# Tuning a minibinder against a bacterial methyltransferase

The target is a methyltransferase from Gammaproteobacteria, or possibly one domain of it. Its binding site includes a strand running from Q115 to D119, the hydrophobic L120 and F121 just beyond, and a helical surface around K22, Q26 and M41.

Target sequence: MHRSMNDYDDLPDAEVFEEFYKIVRQIPKGKVASYGQIAKMANYPEDARRVGHALAALEDSEVPWHRVVTASGKIAMPTRPHLRDRQRDLLLQEGVEFIDEYQVHMQRYDWQVQQVQADLFG

Starting binder, 90 residues: SIPNKAFAEVFRLGDNTFNSIVMLKLSKKFSRKLLRALKKSKDENPGFEKIIKALKKKKGVRIKVPIDFDNGKEAEELIKQLKKIFKKIQ

Backbone model:
């Protein structure tokens, strides 16, 4: 799988995974972020799928993987209901509200990250 | 024949935690001008050394330089200082 026609990032998966974990650790308690947002902030904007792989590879519980959801706020893992229920329970414990059994109220709980951007010629 | 493009983005992840990207798609000529200017000002912002290092490895191509700052002031100043340099060398 190629990164987006772009030669900037030839790092091995383990180093890329660590960049994703660095961002996930910054998600505040009681907030969530999407896989795509994590990928973007880690400098791999087209690679939300690999964020999912990185979180699935976790053996250490210190990374708050439960705070990562889909863009619509879903924590749907239909083939892994134990992990789905565990993620839901962890989010409820942090005060996160759901609008459906497995869908987070994203308008209230989406992590709002401040950013500054500029065209350097402009 | 492709126009020069340069973009910077800084994300504030926490109180003292920032992640930044500088994306450059520059001609060989402009890359050399930029490298020279950054070297003259290398102590003004710690992000400049990372950009200098990236430019030395790749000239006249796209460069994506992740820059982490421990200091919010330096992260906020990065864009301002880069714009100032770009204006001088264009």
């Amino acid at each position: 799988m190629h990164r987006s026609m772009n030669d900037y990032d030839d790092l091995p998966d383990a180093e890329v995974f660590e960049e994703f974990y660095k961002i996930v650790r910054q998600i505040p308690k009681g907030k969530v972020a999407s896989y795509g947002q994590i990928a973007k902030m880690a400098n791999y904007p087209e690679d939300a799928r690999r964020v999912g792989h990185a979180l699935a590879a976790l053996e250490d519980s210190e990374v708050p993987w439960h705070r990562v959801v889909t863009a619509s706020g879903k924590i749907a893992m239909p083939t892994r209901p134990h992990l789905r229920d565990r993620q839901r329970d962890l989010l409820l414990q942090e005060g996160v509200e759901f609008i459906d059994e497995y869908q987070v109220h994203m308008q209230r709980y989406d992590w709002q990250v401040q950013q500054v951007q500029a065209d350097l010629f402009g | 024949s492709i126009p020069n493009k340069a973009f910077a983005e800084v994300f504030r992840l926490g109180d003292n935690t920032f992640n930044s990207i500088v994306m450059l798609k520059l001609s060989k000529k402009f890359s050399r001008k930029l490298l020279r200017a950054l070297k003259k000002s290398k102590d003004e912002n710690p992000g400049f050394e990372k950009i200098i290092k990236a430019l030395k490895k790749k000239k006249g191509v796209r460069i994506k330089v992740p820059i982490d700052f421990d200091n919010g002031k330096e992260a906020e100043e990065l864009i301002k200082q880069l714009k100032k340099i770009f204006k001088k060398i264009q």

All structures and effects here come from computation, and none from experiment. Every mutation is in the binder, and each variant is built on and compared with the incumbent, the best design so far.

## 1. A8→G

Is the A8→G variant expected to be affinity-enhancing, affinity-reducing or neutral?

Result: Strongly affinity-reducing, by prediction. In the binder's first strand, A8 hydrogen-bonds backbone to backbone with target A118 and rests against target L120. The variant cannot be placed reliably. Glycine removes the methyl group and frees the backbone, which probably weakens the strand pairing.

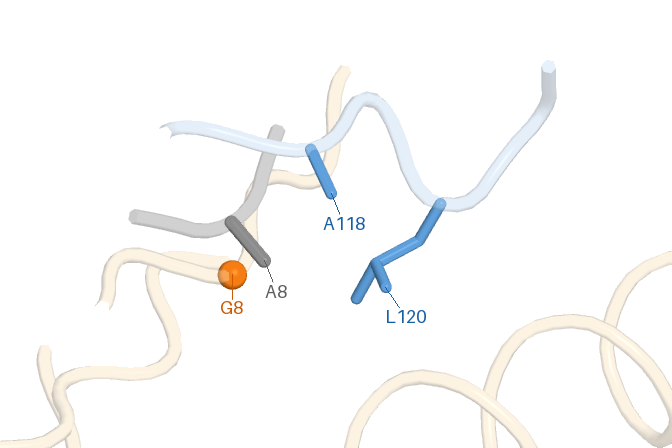
A8→G beside target A118 and L120, with the old side chain in gray, the new in orange and target residues in blue. The close-ups each come from a single predicted structure, whose polar contacts are dashed; some don't hold up in repeat predictions, and the text doesn't count them.

## 2. V10→S and F30→W

Would this variant bind less well than the incumbent?

Result: Yes, far less well in the model. Binder V10 pairs with the backbone of target V116, while F30, in the first helix, meets target F121. No dependable complex emerges. Serine favours strands less than valine and tryptophan may crowd its neighbours, so either could be responsible.

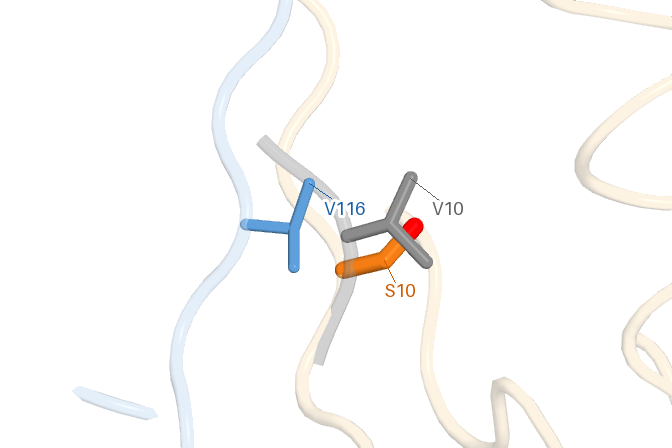
V10→S beside target V116.

## 3. L13→S and K83→I

Do these mutations impair binding?

Result: No; predicted binding is about the same, and the incumbent stays. In the binder's first strand, L13 lies against target Q26, whereas serine hydrogen-bonds to target W111 and the backbone of Q112. In the third helix, isoleucine keeps the contact K83 makes with target L120. Both positions appear tolerant, though opposing effects could cancel.

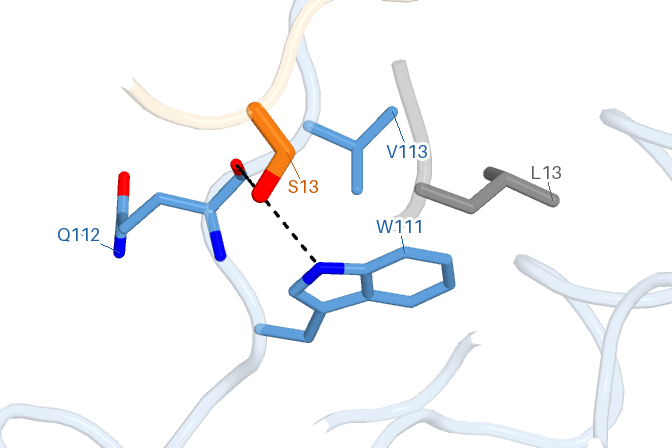
L13→S with target W111, Q112 and V113, the old binder overlaid on the new pose.

## 4. A6→F, E9→G and R12→N

Characterise the effect of these mutations on binding.

Result: Very unfavourable, as computed. All lie in the binder's first strand. A6 and R12 pair with the backbones of target L120 and Q114, and E9 hydrogen-bonds to target Q115. The variant's position is uncertain. Added bulk at one end and poorer strand formers further along are plausible causes, but cannot be separated.

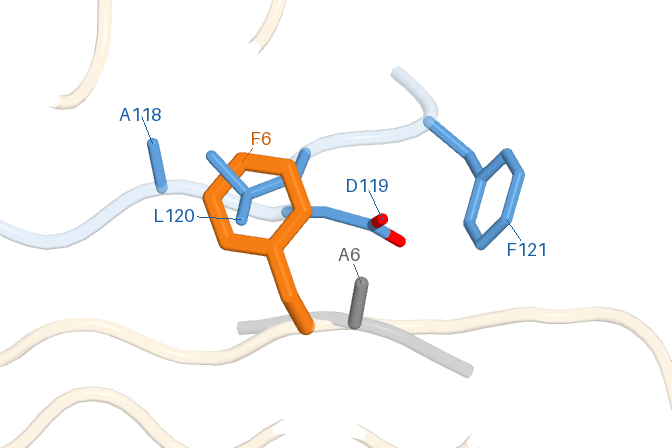
A6→F near target L120 and F121, the variant overlaid on the earlier pose.

## 5. K5→M

Is the K5→M variant a tighter or a looser binder than the incumbent?

Result: Looser, by prediction. Binder K5, in the first strand, only grazes target F121, yet methionine leaves the complex poorly defined. So faint a contact does not explain the loss.

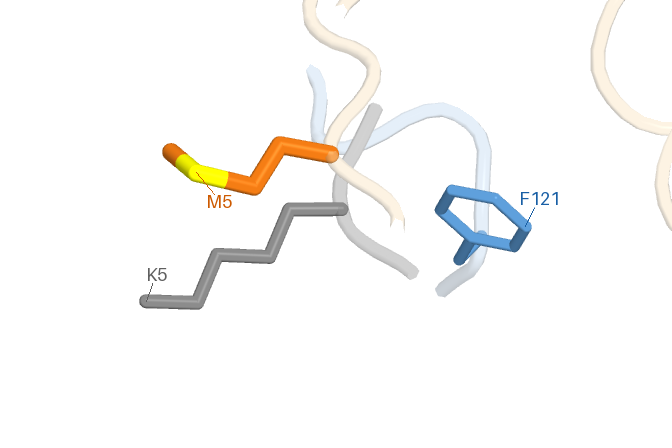
K5→M near target F121.

## 6. A8→W and R62→L

Predict how these mutations affect complex formation.

Result: It is predicted to be strongly disfavoured. Binder R62, in the third strand, has no stable target contact at this stage, while A8 sits against target A118 and L120. The model finds no convincing arrangement. Tryptophan may be too large where glycine offers too little, although R62→L could contribute.

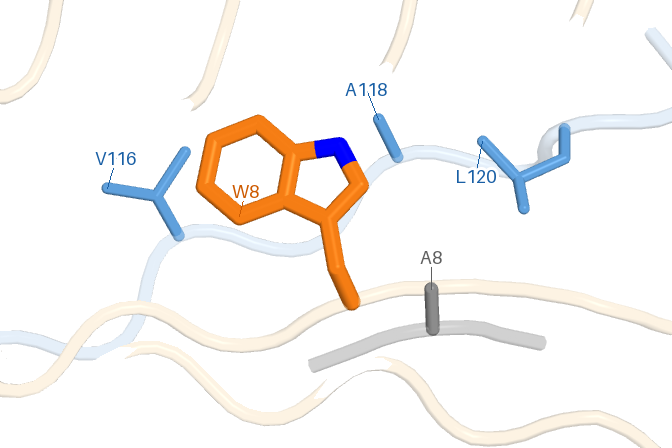
A8→W with target V116, A118 and L120.

## 7. V22→S and M23→Q

Classify this variant as affinity-enhancing, affinity-reducing or neutral.

Result: Expected to be strongly affinity-reducing. In the binder's second strand, V22 just brushes target L120 and M23 makes no lasting contact. The variant has no trustworthy placement. The contacts explain little; making both residues polar may unsettle the binder's own sheet.

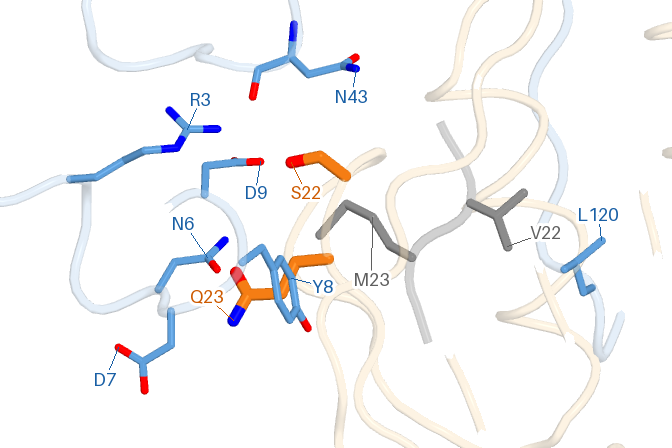
V22→S and M23→Q near target Y8, N43 and L120, the variant overlaid on the earlier pose.

## 8. K64→R

Would the K64→R variant bind less well than the incumbent?

Result: No, it is predicted to bind better and becomes the incumbent. In the binder's third strand, K64 lies against target Y8 and N43. Arginine keeps the Y8 contact and a hydrogen bond to the N43 backbone, and reaches target Y44. Its flat guanidinium group probably suits these aromatic neighbours. Elsewhere, binder M23 now meets target Y8 and N43, and binder E9 forms a salt bridge with target R3.

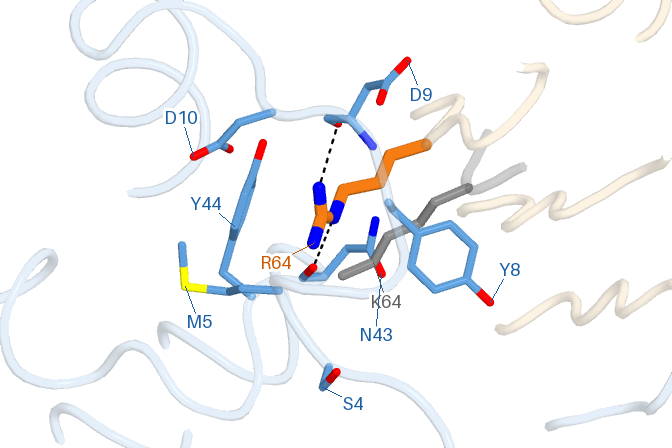
K64→R with target Y8, N43 and Y44.

## 9. A6→V

Does A6→V impair binding?

Result: Yes, modelled binding is severely impaired. Binder A6 pairs with the backbone of target L120 and nestles against L120 and F121. With valine, no reliable complex is found. Space here seems limited, which would also fit the earlier variant containing A6→F.

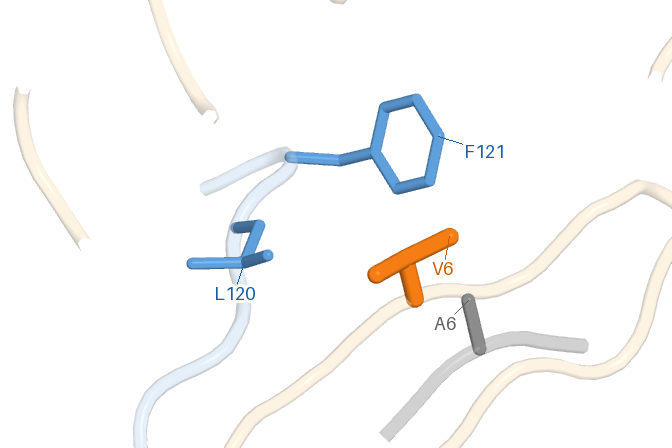
A6→V beside target L120 and F121.

## 10. N4→K, V10→K and I63→V

How do these mutations affect binding?

Result: Very unfavourably, in the prediction. Local contacts survive: binder K4, in a loop, still meets target F121, K10 still pairs with target V116, and V63, in the third strand, still skims target Y8. However, binder A8 loses target L120 and binder E9 loses target R3. The strand may sit less snugly, but no single mutation can be blamed.

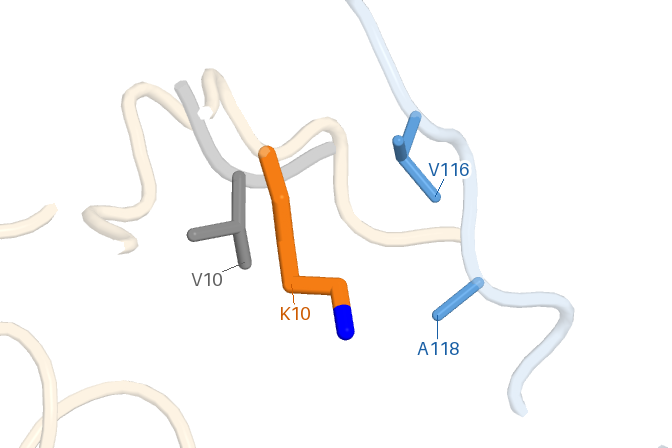
V10→K with target V116 and A118.

## 11. F30→I

Relative to the incumbent, does the F30→I variant bind more tightly or more loosely?

Result: More loosely, as modelled. Binder F30 rests against target F121, which isoleucine scarcely reaches. Binder R64 gains a salt bridge with target E19 but loses its bond to the N43 backbone, and binder E9 loses its polar contacts. A phenyl ring appears to have the shape this spot needs.

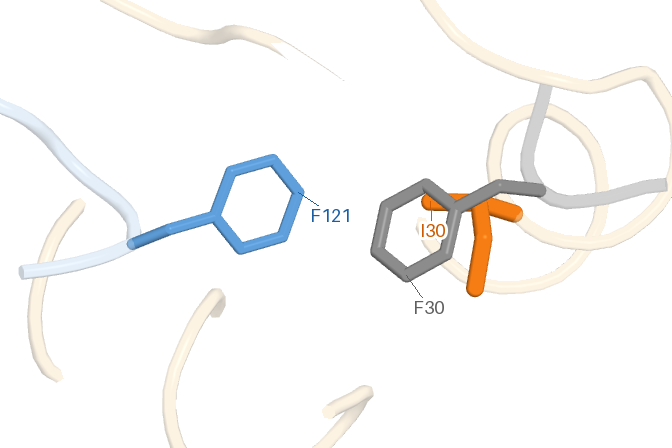
F30→I beside target F121.

## 12. R62→S

Predict the effect of R62→S on complex formation.

Result: It is predicted to be disfavoured. In the current incumbent, binder R62 lies along target D7 and Y8 and hydrogen-bonds to the backbone of N6, D7 and D9. Serine keeps no stable contact. A long, positive side chain probably helps hold this acidic loop.

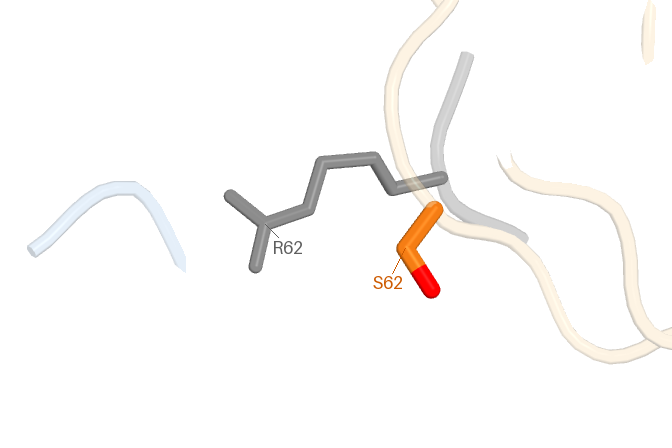
R62→S, the old binder overlaid on the new pose, with no target residue near enough to draw.

## 13. E9→H and F86→L

Is this variant affinity-enhancing, affinity-reducing or neutral?

Result: Affinity-reducing, by computation. Histidine at binder position 9 gives up the salt bridge to target R3 and the hydrogen bond to Q115, bonding to Q117 instead. In the third helix, L86 touches target L120 and F121 as F86 does. Either the lost charge or the smaller hydrophobic surface might account for the decline.

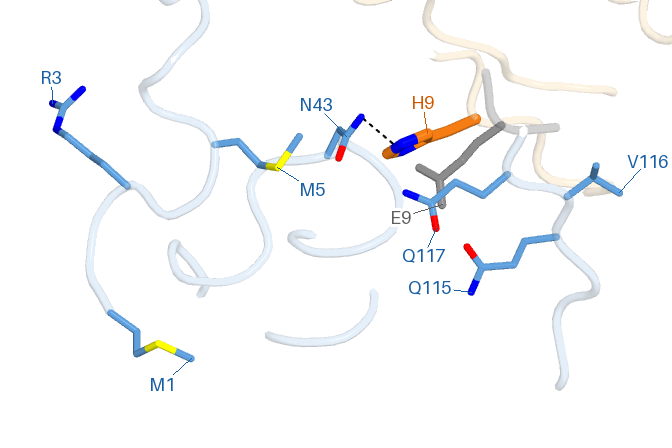
E9→H with target R3, Q115 and Q117.

## 14. K58→R, I63→T and K83→M

Would this variant bind less well than the incumbent?

Result: Yes, it is expected to bind far less well. Binder R58, in a loop, turns a glancing contact into a salt bridge with target D9, and M83 stays against target L120. However, binder T63 and M23 both lose target Y8, and binder T17 leaves target Q26. These and other losses may outweigh the new salt bridge, though the cause is not isolated.

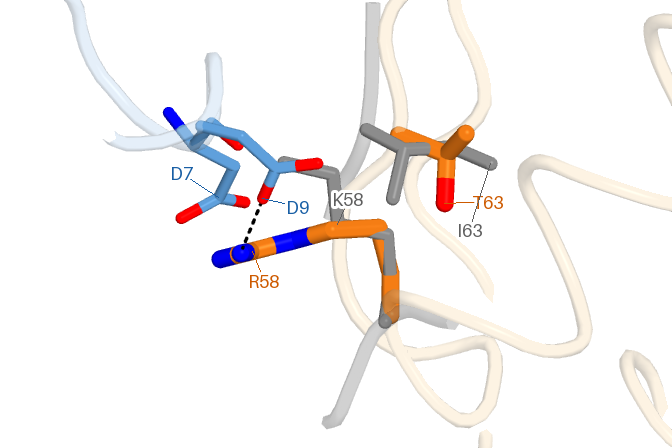
K58→R and I63→T with target D7 and D9, the old binder overlaid on the new pose.

## 15. V10→A and F30→H

Do these mutations impair binding?

Result: Yes, severely, according to the model, which cannot settle on a complex. Alanine removes the branched side chain opposite target V116, and histidine offers target F121 a smaller, more polar ring. Either or both could matter.

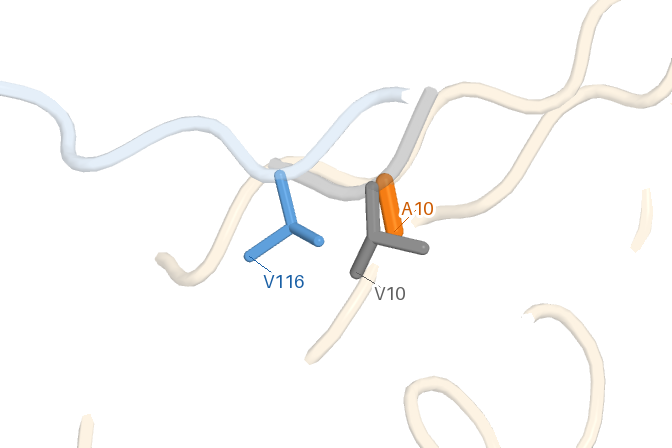
V10→A beside target V116.

## 16. F11→Y and N19→R

Characterise the effect of these mutations on binding.

Result: Favourable: predicted binding improves, and this variant becomes the incumbent. Binder Y11 keeps the contacts of F11 with target M41, V113 and Q115, but not K40. In the second strand, R19 retains asparagine's contact with target I23 and bond to the M41 backbone. It adds a bond to the A42 backbone and a salt bridge with target E19, despite the like charge of target K22 nearby. Arginine's reach offers a plausible explanation, but tyrosine may share the credit. Binder E9 loses target R3 and Q115, suggesting those contacts are dispensable.

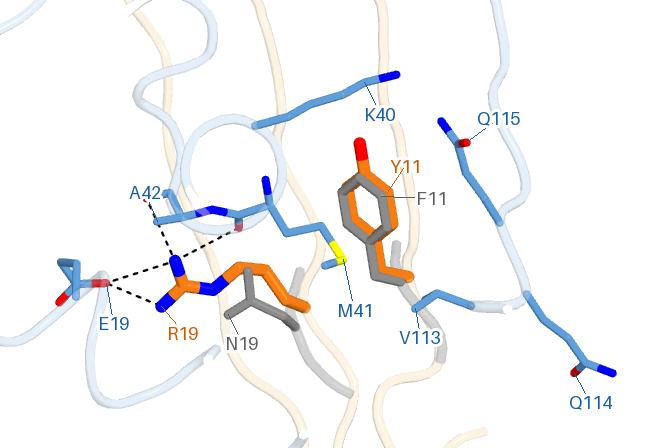
F11→Y and N19→R with target E19, M41, A42, V113 and Q115.

## 17. V10→T, V61→P and I63→L

Is this variant a tighter or a looser binder than the incumbent?

Result: Tighter, by prediction, so all these mutations carry forward. Binder T10 keeps the backbone bond to target V116; unlike serine, lysine or alanine, threonine shares valine's strand-favouring β-branch. P61, in a loop, comes into light contact with target D7, and L63 settles against target Y8, which isoleucine only skims. Binder K57 also reaches Y8, and R62 pairs with the D7 backbone. A better fit to this target loop may explain the gain, though individual contributions are unknown.

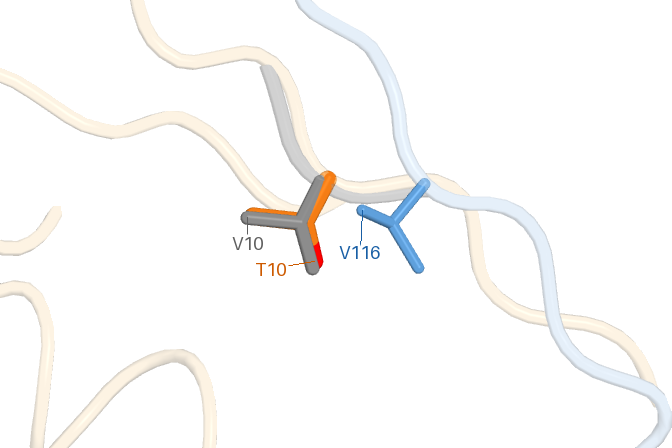
V10→T beside target V116.

## 18. N4→I and R12→W

Predict how these mutations affect complex formation.

Result: It is predicted to be strongly disfavoured. Binder I4 loses asparagine's contact with target F121, while W12 preserves the contacts of R12 with target Q114. Further away, binder K57 leaves target Y8 and R62 loses backbone bonds to target D7. The local changes do not readily explain so large a drop.

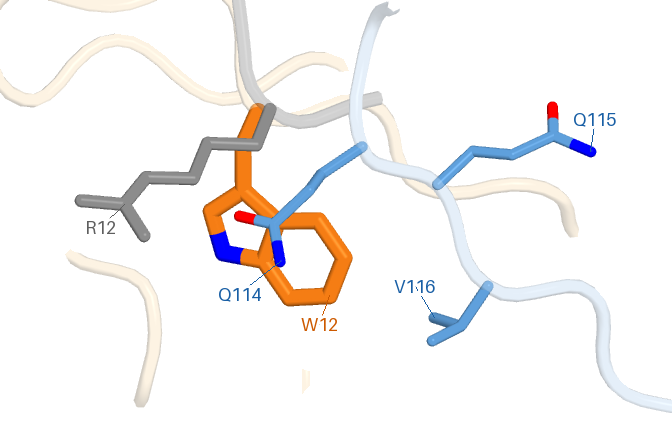
R12→W with target Q114, Q115 and V116.

## 19. Y11→S, R19→H and K59→R

Classify this variant as affinity-enhancing, affinity-reducing or neutral.

Result: Strongly affinity-reducing, as computed. Binder S11 hydrogen-bonds to target Q115 but no longer covers M41 and V113. H19 keeps only a hydrogen bond to target E19, and R59, in a loop, loses lysine's faint contact with target D7 and Y8. Shortening the side chains at 11 and 19 probably leaves the surface around target M41 underfilled, although the mutations are not tested separately.

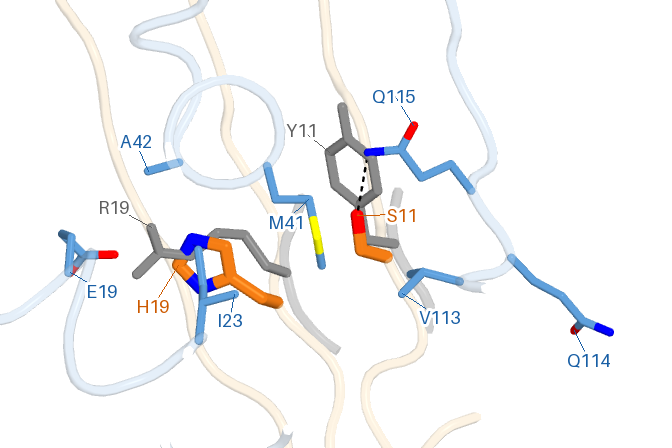
R19→H and Y11→S with target E19, I23, M41, V113 and Q115.

## The resulting design

The best design is variant 17, which carries V10→T, F11→Y, N19→R, V61→P, I63→L and K64→R. It is predicted to bind far better than the starting binder, with a confidently modelled interface.

Final sequence: SIPNKAFAETYRLGDNTFRSIVMLKLSKKFSRKLLRALKKSKDENPGFEKIIKALKKKKGPRLRVPIDFDNGKEAEELIKQLKKIFKKIQ

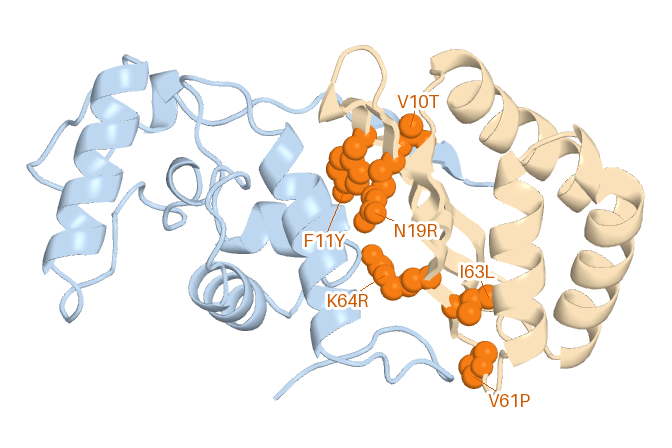
The final complex, with the target in pale blue, the binder in pale orange and side chains that differ from the start as orange spheres.

## What this target wants

The predictions favour a binder strand whose positions 6, 8, 10 and 12 pair with the backbone of target L120, A118, V116 and Q114. Alanine suits 6 and 8, and a β-branched residue appears to suit 10. Binder F30 and F86 lie against target F121, with phenylalanine preferred among the residues tried at 30.

Around target M41 and E19, the favoured combination is an aromatic ring at binder position 11 and arginine at 19. Near target D7, Y8 and N43, the models prefer arginine at 62 and 64, and the best design adds proline at 61 and leucine at 63.

The predictions argue against extra bulk at binder position 6, glycine at 8, methionine at 5 and a short side chain at 62. With less certainty, they also discourage tryptophan at 8, polar replacements at 22 and 23, and shrinking 11 and 19 together.